Researcher: The target is an ACT domain-containing protein from a Gemmatimonadota bacterium: MSVPMAYALSLHVDQDLLALGRAIGELRRRNLKVSAITLGPGADAGQARLTVIVDADEGTVEMAMRKLLKVSGVRGAMRELQ

The starting antibody Fv, numbered sequentially along its heavy (H:) and light (L:) chains, is: VH: QVQLVQSGAEVKKPGSSVKVSCKASGGSIFSYAISWVRQAPGQGLEWMGWISSRLGTTNYAQKFQGRVIITADESSNTAYMELNSLKSEDTAVYYCAKLNIDGYFPGGGILFDSMDIWGQGTMVTVSS VL: DIVLTQTPLSLPVSLGDQASISCRSSQSLVDIFGETFLHWYLQKPGQSPKLLIYKVSNRFSGVPDRFSGSGSGTDFTLKISRVEAEDLGVYFCSQESQSNLVTFGAGTKLELK

Predicted starting complex, target first:
Amino acid sequence: MSVPMAYALSLHVDQDLLALGRAIGELRRRNLKVSAITLGPGADAGQARLTVIVDADEGTVEMAMRKLLKVSGVRGAMRELQ
Amino acid sequence: QVQLVQSGAEVKKPGSSVKVSCKASGGSIFSYAISWVRQAPGQGLEWMGWISSRLGTTNYAQKFQGRVIITADESSNTAYMELNSLKSEDTAVYYCAKLNIDGYFPGGGILFDSMDIWGQGTMVTVSS
Amino acid sequence: DIVLTQTPLSLPVSLGDQASISCRSSQSLVDIFGETFLHWYLQKPGQSPKLLIYKVSNRFSGVPDRFSGSGSGTDFTLKISRVEAEDLGVYFCSQESQSNLVTFGAGTKLELK
């Protein structure tokens, strides 16, 4: 089992509460340890960038990203080790 | 701490094939993509393709489609690039490089980071 | 297909000179996250390329602060404030994030006058 690290998990999401709620719901289903949530404007109009700082191993973050890409309204996912 | 060590120089005849190996140490080749880049003498860098063992995918530059085969063997922690139907213009140094995966898009799109670790290069000479 | 055009192709300098290298993309390199995966590599004579600057302006570990990158969209610049002998070689820009493809510029040779 890999060592937990701090990751910035960034999602490109449709800018509406239903899409945001679905994305956060999937993060909750993964039972991730979250230290910060930031919502900001996306690169395109009508889009938002949801950034979540999580404490998890790389494999857990990888699986979460792949699940999040199946969520309606999620247009992309990336991670960066903090 | 990752290092990439490539196989030794080769001299080949036109029409033959070459298979260059790229052995990783200090980490599993499963954890990132391996990119292949060549450089003819006195020329610039030319991307050939990449492989991700984690994703089970390869991608090739259009110029090399049909002539190049990129593979990886996780058990030996080694990637390979095979170039077929060699011509004199294929004379070059061939590099492997570590290519990190930062993210994804729906529909199979991949977001790569930079190539931070490079192998030492393998000179392949194609001459009559 | 993305094309990266570097200018100049050869840049003769004296040690201590300021140097500036341009990379222009045929299309915007900004992704849906607002990130730009435009990188700079240095290949010293007889060596493999090495990462110098990533994501436009970030110096890779161990890279001196005399190197700086800037630009946005389609136009990018690498600057060296005071050229040293160890900086001589060929500089390549690349894009490595979109369309599952990697593209290099043709290179800029930084050499002594």

Modeller: Every structure here, and every gain, loss or tie, is computed rather than measured.

Researcher: What does L:I32S do in CDR-L1?

Modeller: Predicted affinity is essentially unchanged. Serine still rests against target His12, though the backbone hydrogen bond to it disappears. The starting design remains the reference.

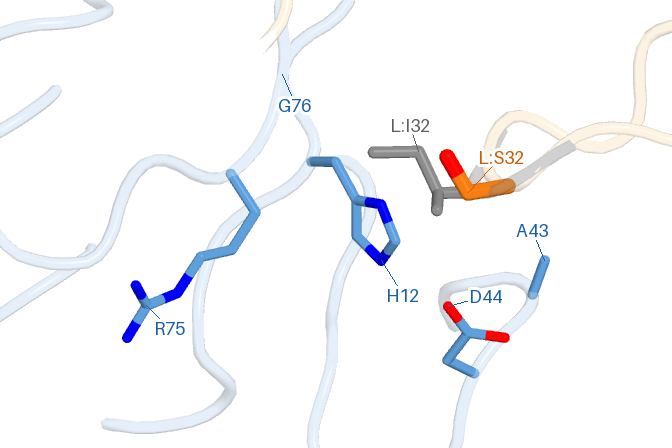
L:I32S near target His12, with the old side chain gray, the new one orange and target residues blue. Here and below, any dashes link polar atoms that lie close in one sampled model; the text counts only contacts that most of the models share.

Researcher: And H:D102V, in CDR-H3?

Modeller: It is predicted to bind much better and becomes the reference. Both residues make a backbone hydrogen bond with target Arg79, while H:Arg54 gains a salt bridge to target Glu58. Valine favors extended backbones, so it may steady the pairing with the target's strand.

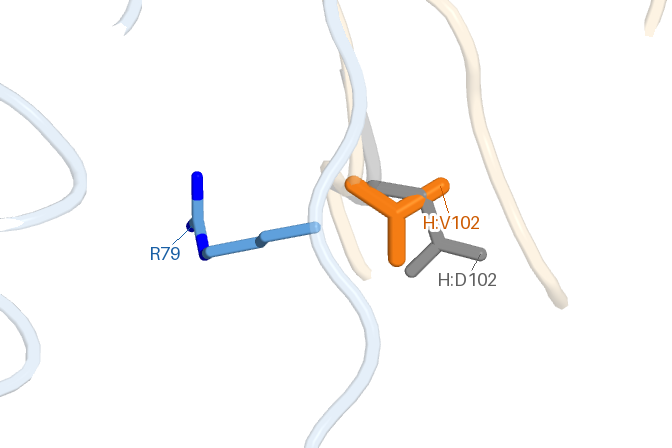
H:D102V beside target Arg79.

Researcher: What about H:P106R, further along that loop?

Modeller: This swap is expected to help, and it carries forward. Proline packs against target Leu69 and Arg75. Arginine keeps both contacts, hydrogen-bonds to the backbone of target Leu69, Val71 and Val74, and pairs its own backbone with Arg75.

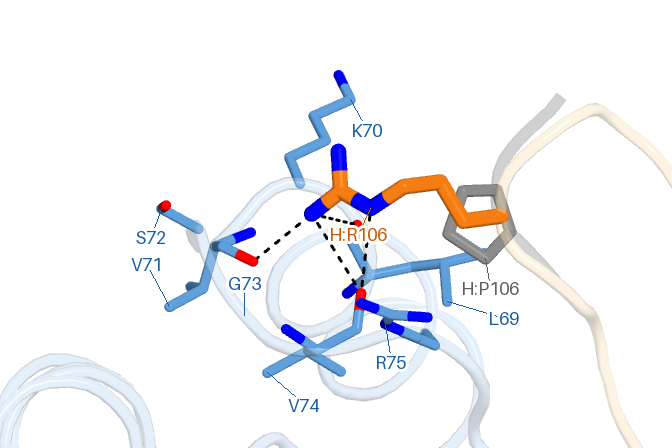
H:P106R with target Leu69 through Arg75.

Researcher: How does H:V102P compare?

Modeller: Predicted affinity is lower, so valine stays. The backbone bond with target Arg79 survives, leaving no lost contact to blame. Proline's ring may suit strand pairing less well.

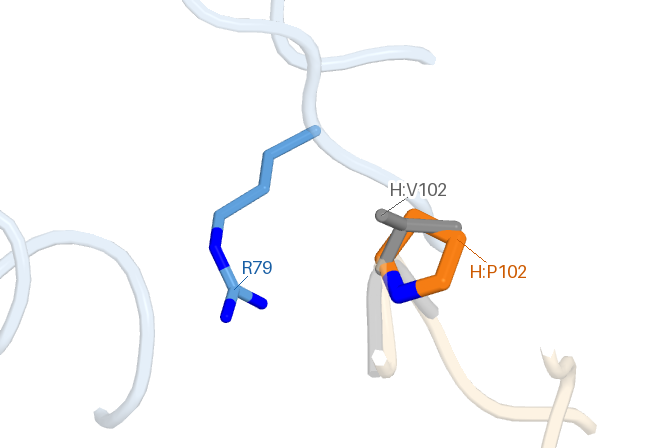
H:V102P beside target Arg79.

Researcher: Suppose we combine H:L55M/H:Y104E.

Modeller: The pair is predicted to weaken binding greatly and is dropped. In CDR-H2, H:Leu55 only grazes target Arg66, and methionine finds no stable contact. H:Tyr104 lies against the target helix at Glu62, Met65 and Leu69, hydrogen-bonding to Glu62. Glutamate keeps only Leu69 and a backbone bond with target Ala77, and H:Arg54 loses its bridge to Glu58. An acid probably suits this greasy, partly acidic patch poorly, though the swaps aren't separated.

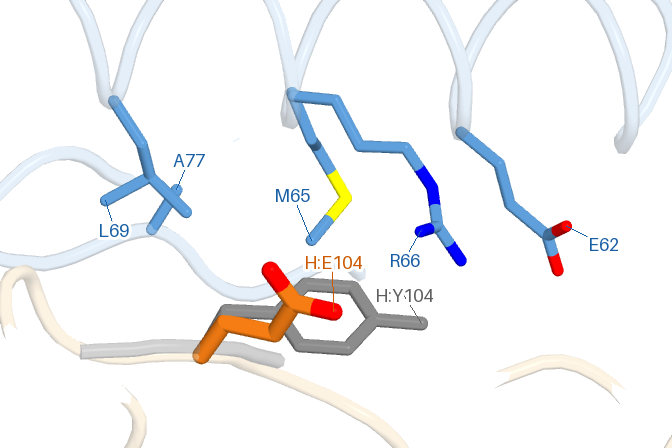
H:Y104E with target Glu62, Met65, Arg66, Leu69 and Ala77.

Researcher: What happens with H:N100P/L:I32V?

Modeller: This design is predicted to bind better and is the new reference. Neither residue at H:100 holds a target contact, and L:Val32 keeps isoleucine's packing and backbone bond with target His12. Proline might stiffen CDR-H3 usefully, but the contacts don't explain the gain, and neither swap can claim it alone.

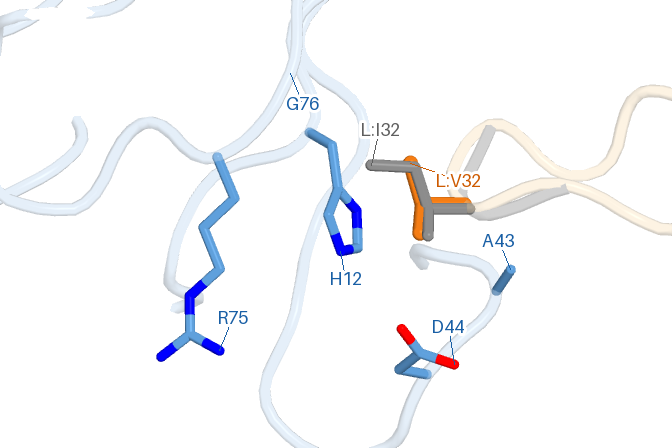
L:I32V near target His12, Ala43 and Asp44.

Researcher: And H:G103N in CDR-H3?

Modeller: It is expected to hurt badly, so glycine stays. H:Gly103 just brushes target Ala77 and Met78, while the asparagine variant has no reliable placement on the target. There may be no room for a side chain.

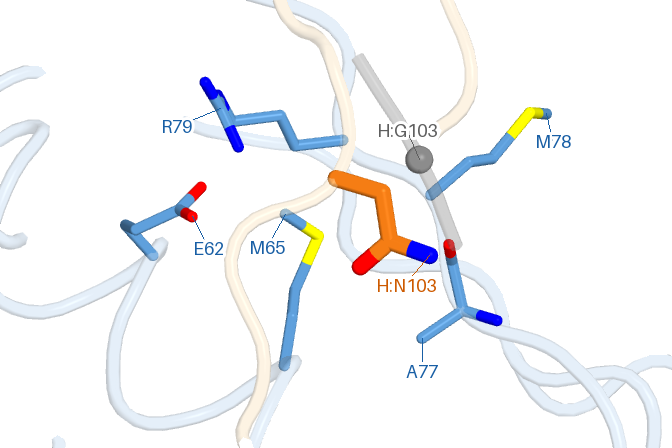
H:G103N laid onto the earlier design's pose, near target Glu62, Met65 and Ala77 through Arg79.

Researcher: How does H:I101P/L:F33Y fare?

Modeller: Predicted affinity is far lower, and the reference stands. H:Ile101 makes a backbone hydrogen bond to target Arg79. L:Phe33 lies across two target strands, at Ser10, Leu11 and His12 and at Gly76, Ala77 and Met78, and its backbone bonds to Arg49. The variant cannot be placed with confidence, so either swap could be responsible.

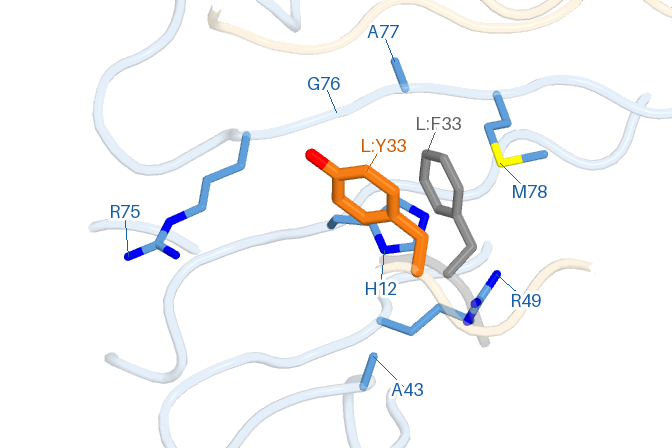
L:F33Y with target His12, Arg49 and Arg75 through Met78.

Researcher: What about H:I101F/H:Y104H?

Modeller: Together they are predicted to bind much worse and are set aside. No dependable pose emerges. Histidine may be too short and polar to replace tyrosine along the helix, where it now touches target Arg66 too, but phenylalanine could also disturb the bond to target Arg79.

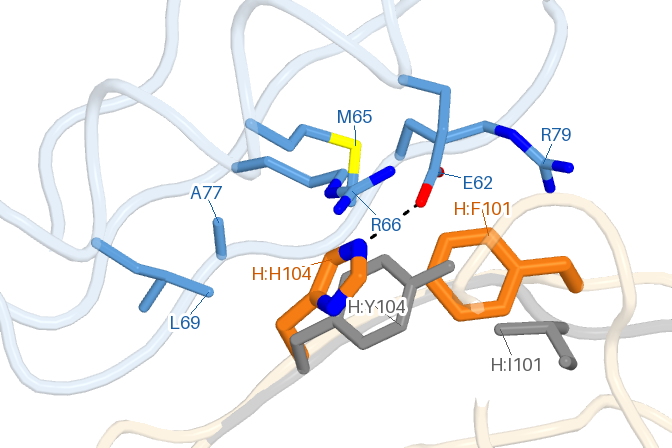
H:I101F/H:Y104H with target Glu62, Met65, Arg66, Leu69, Ala77 and Arg79.

Researcher: And H:Y104V alone?

Modeller: That is predicted to weaken binding sharply, so tyrosine stays. Valine retains target Leu69 and the backbone bond with Ala77, but loses Glu62, Met65 and Arg66. H:Arg54 also loses target Glu58 and sits near the like-charged Arg66. Hydrophobicity alone seems insufficient: tyrosine's broad ring and hydroxyl probably anchor this side.

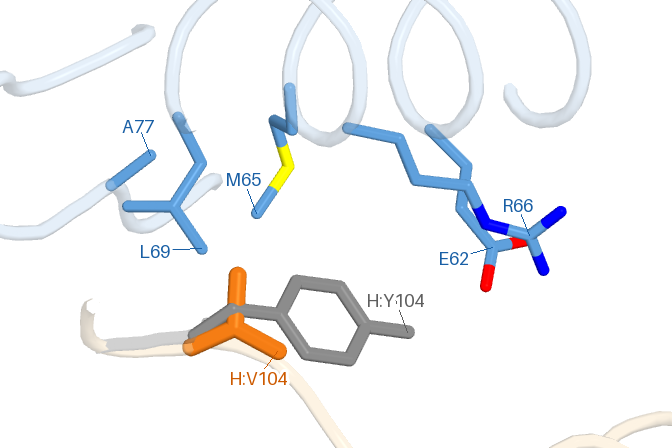
H:Y104V with target Glu62, Met65, Arg66, Leu69 and Ala77.

Researcher: What does L:D31P do in CDR-L1?

Modeller: It is expected to hurt and isn't kept. Aspartate only skims target Ala43, and proline has no lasting contact. However, L:Val32 lets go of target His12, and L:Glu35 loses its salt bridge to target Arg49, suggesting that proline reshapes the loop.

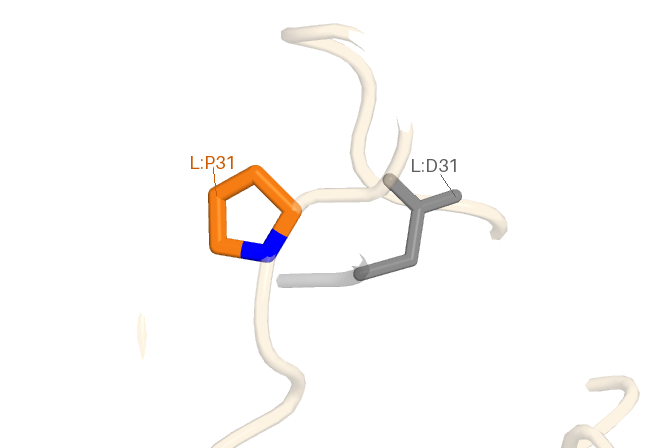
L:D31P, with the old binder laid onto the new pose and no target residue near enough to draw.

Researcher: How about H:G103W?

Modeller: Predicted affinity is much lower, and the reference holds. Glycine's light touch on target Ala77 and Met78 gives way to an uncertain pose. With asparagine faring similarly, the loop probably needs glycine's small size or backbone freedom.

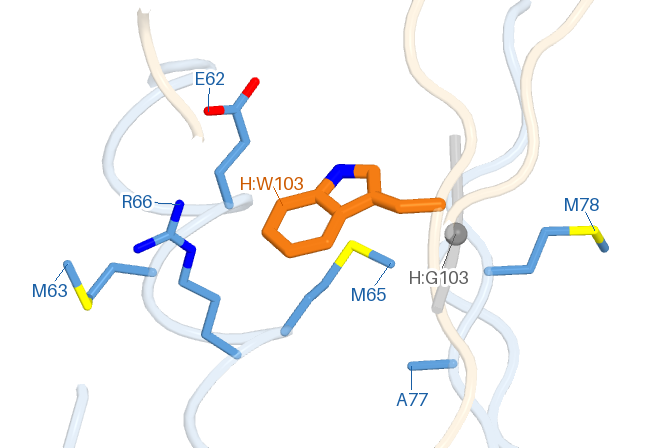
H:G103W with target Glu62, Met65, Arg66, Ala77 and Met78.

Researcher: And H:R106L?

Modeller: It is predicted to bind about equally well, so arginine stays. Leucine loses the hydrogen bonds to target Leu69, Val71 and Val74, yet keeps the packing and backbone pairing with Arg75. The earlier gain may therefore owe more to that pairing, which proline lacks, than to arginine's charged tip.

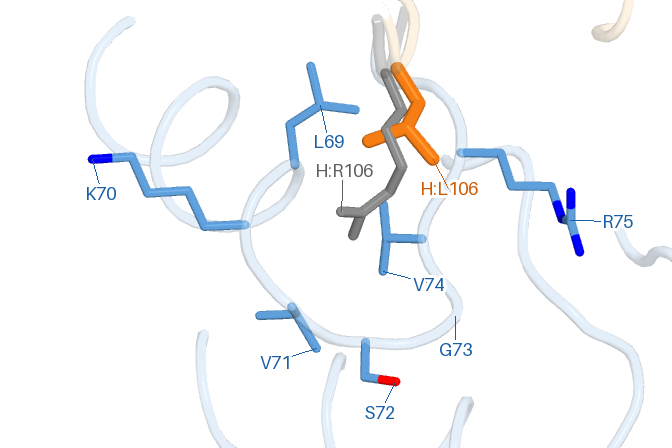
H:R106L with target Leu69 through Arg75.

Researcher: What comes of L:F33Y/L:G34P?

Modeller: The pair is predicted to bind worse and is dropped. Tyrosine hydrogen-bonds to the backbone of target Gly76 and Ala77 and packs on Ala77 and Met78, but loses phenylalanine's contacts with Ser10 through His12 and Arg49. L:Pro34 leans on Arg49, whereas glycine hardly reaches target Ala43. The new bonds apparently don't repay the lost packing, though either swap may cause that loss.

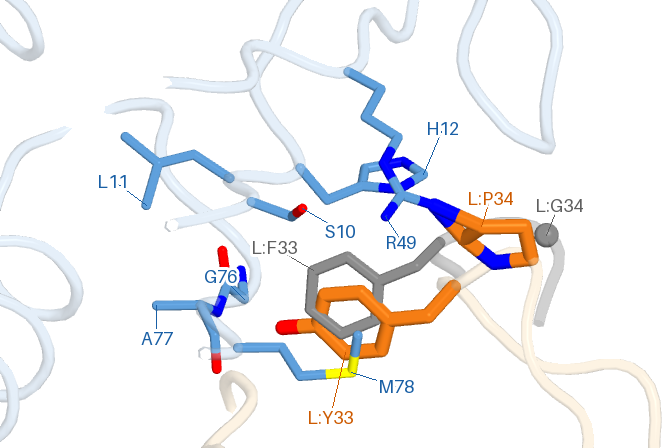
L:F33Y/L:G34P with target Ser10 through His12, Arg49 and Gly76 through Met78.

Researcher: And H:I101Q/L:E35Q?

Modeller: Predicted affinity holds level, and the reference is unchanged. H:Gln101 keeps the backbone bond to target Arg79. L:Gln35 still packs on target Met78 but gives up the Arg49 salt bridge, while L:Val32 trades its hydrogen bond to target His12 for contact with Ala43. That bridge looks dispensable, unless other changes compensate.

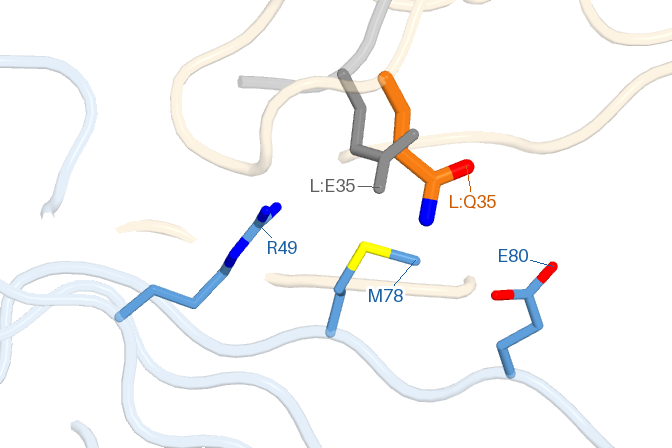
L:E35Q with target Arg49, Met78 and Glu80.

Researcher: What about L:K55N, in CDR-L2?

Modeller: It is predicted to weaken binding, so lysine stays. Lysine forms a salt bridge with target Glu80, which the shorter, neutral asparagine cannot replace. L:Glu35 also ends up near Glu80, so lysine probably offsets repulsion between those acids.

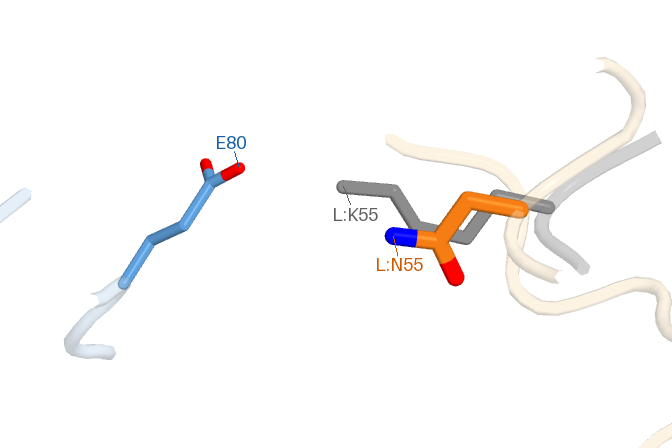
L:K55N near target Glu80.

Researcher: How does H:V102H/L:F33H turn out?

Modeller: It is expected to hurt greatly and isn't kept. H:His102 adds packing on target Met78 and another bond to Arg79, but L:His33 retains none of phenylalanine's contacts. The pose shifts, and H:Arg54 loses its bridges to target Glu58 and Glu62. Losing the hydrophobic ring is a plausible cause, although the swaps aren't separated.

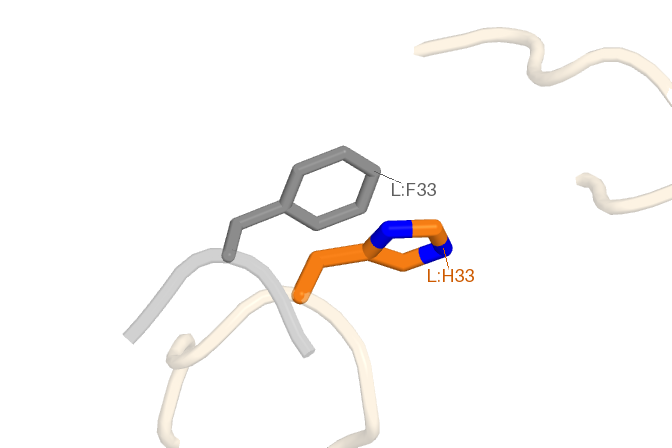
L:F33H, with the old binder laid onto the new pose and no target residue near enough to draw.

Researcher: Which design is best overall?

Modeller: The reference from round six, carrying H:N100P/H:D102V/H:P106R/L:I32V, is predicted to bind much better than the start, with a confidently modelled interface. Its sequence is: VH: QVQLVQSGAEVKKPGSSVKVSCKASGGSIFSYAISWVRQAPGQGLEWMGWISSRLGTTNYAQKFQGRVIITADESSNTAYMELNSLKSEDTAVYYCAKLPIVGYFRGGGILFDSMDIWGQGTMVTVSS VL: DIVLTQTPLSLPVSLGDQASISCRSSQSLVDVFGETFLHWYLQKPGQSPKLLIYKVSNRFSGVPDRFSGSGSGTDFTLKISRVEAEDLGVYFCSQESQSNLVTFGAGTKLELK

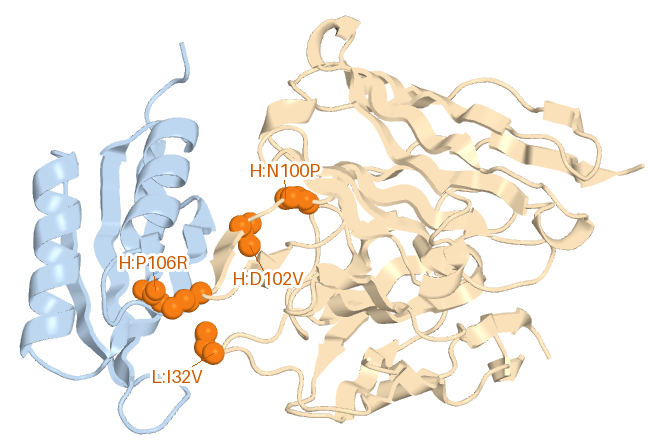
The final complex, with the target pale blue, the binder pale orange and side chains that differ from the start as orange spheres.

Researcher: So what does this target want from a binder?

Modeller: The predictions favor a CDR-H3 that pairs its backbone with the target strand at Arg75, Ala77 and Arg79. That means valine at H:102, glycine at H:103, and arginine or leucine at H:106, with tyrosine at H:104 covering the helix from target Glu62 to Leu69. They also favor phenylalanine at L:33 across the strands, and positive charges at H:54 and L:55 facing target Glu58, Glu62 and Glu80. L:32 is more forgiving.

They disfavor bulk at H:103, a smaller side chain at H:104, proline at H:102, H:106 or L:31, and losing L:Lys55. More polar rings at L:33 also look risky, though they appear only alongside other swaps.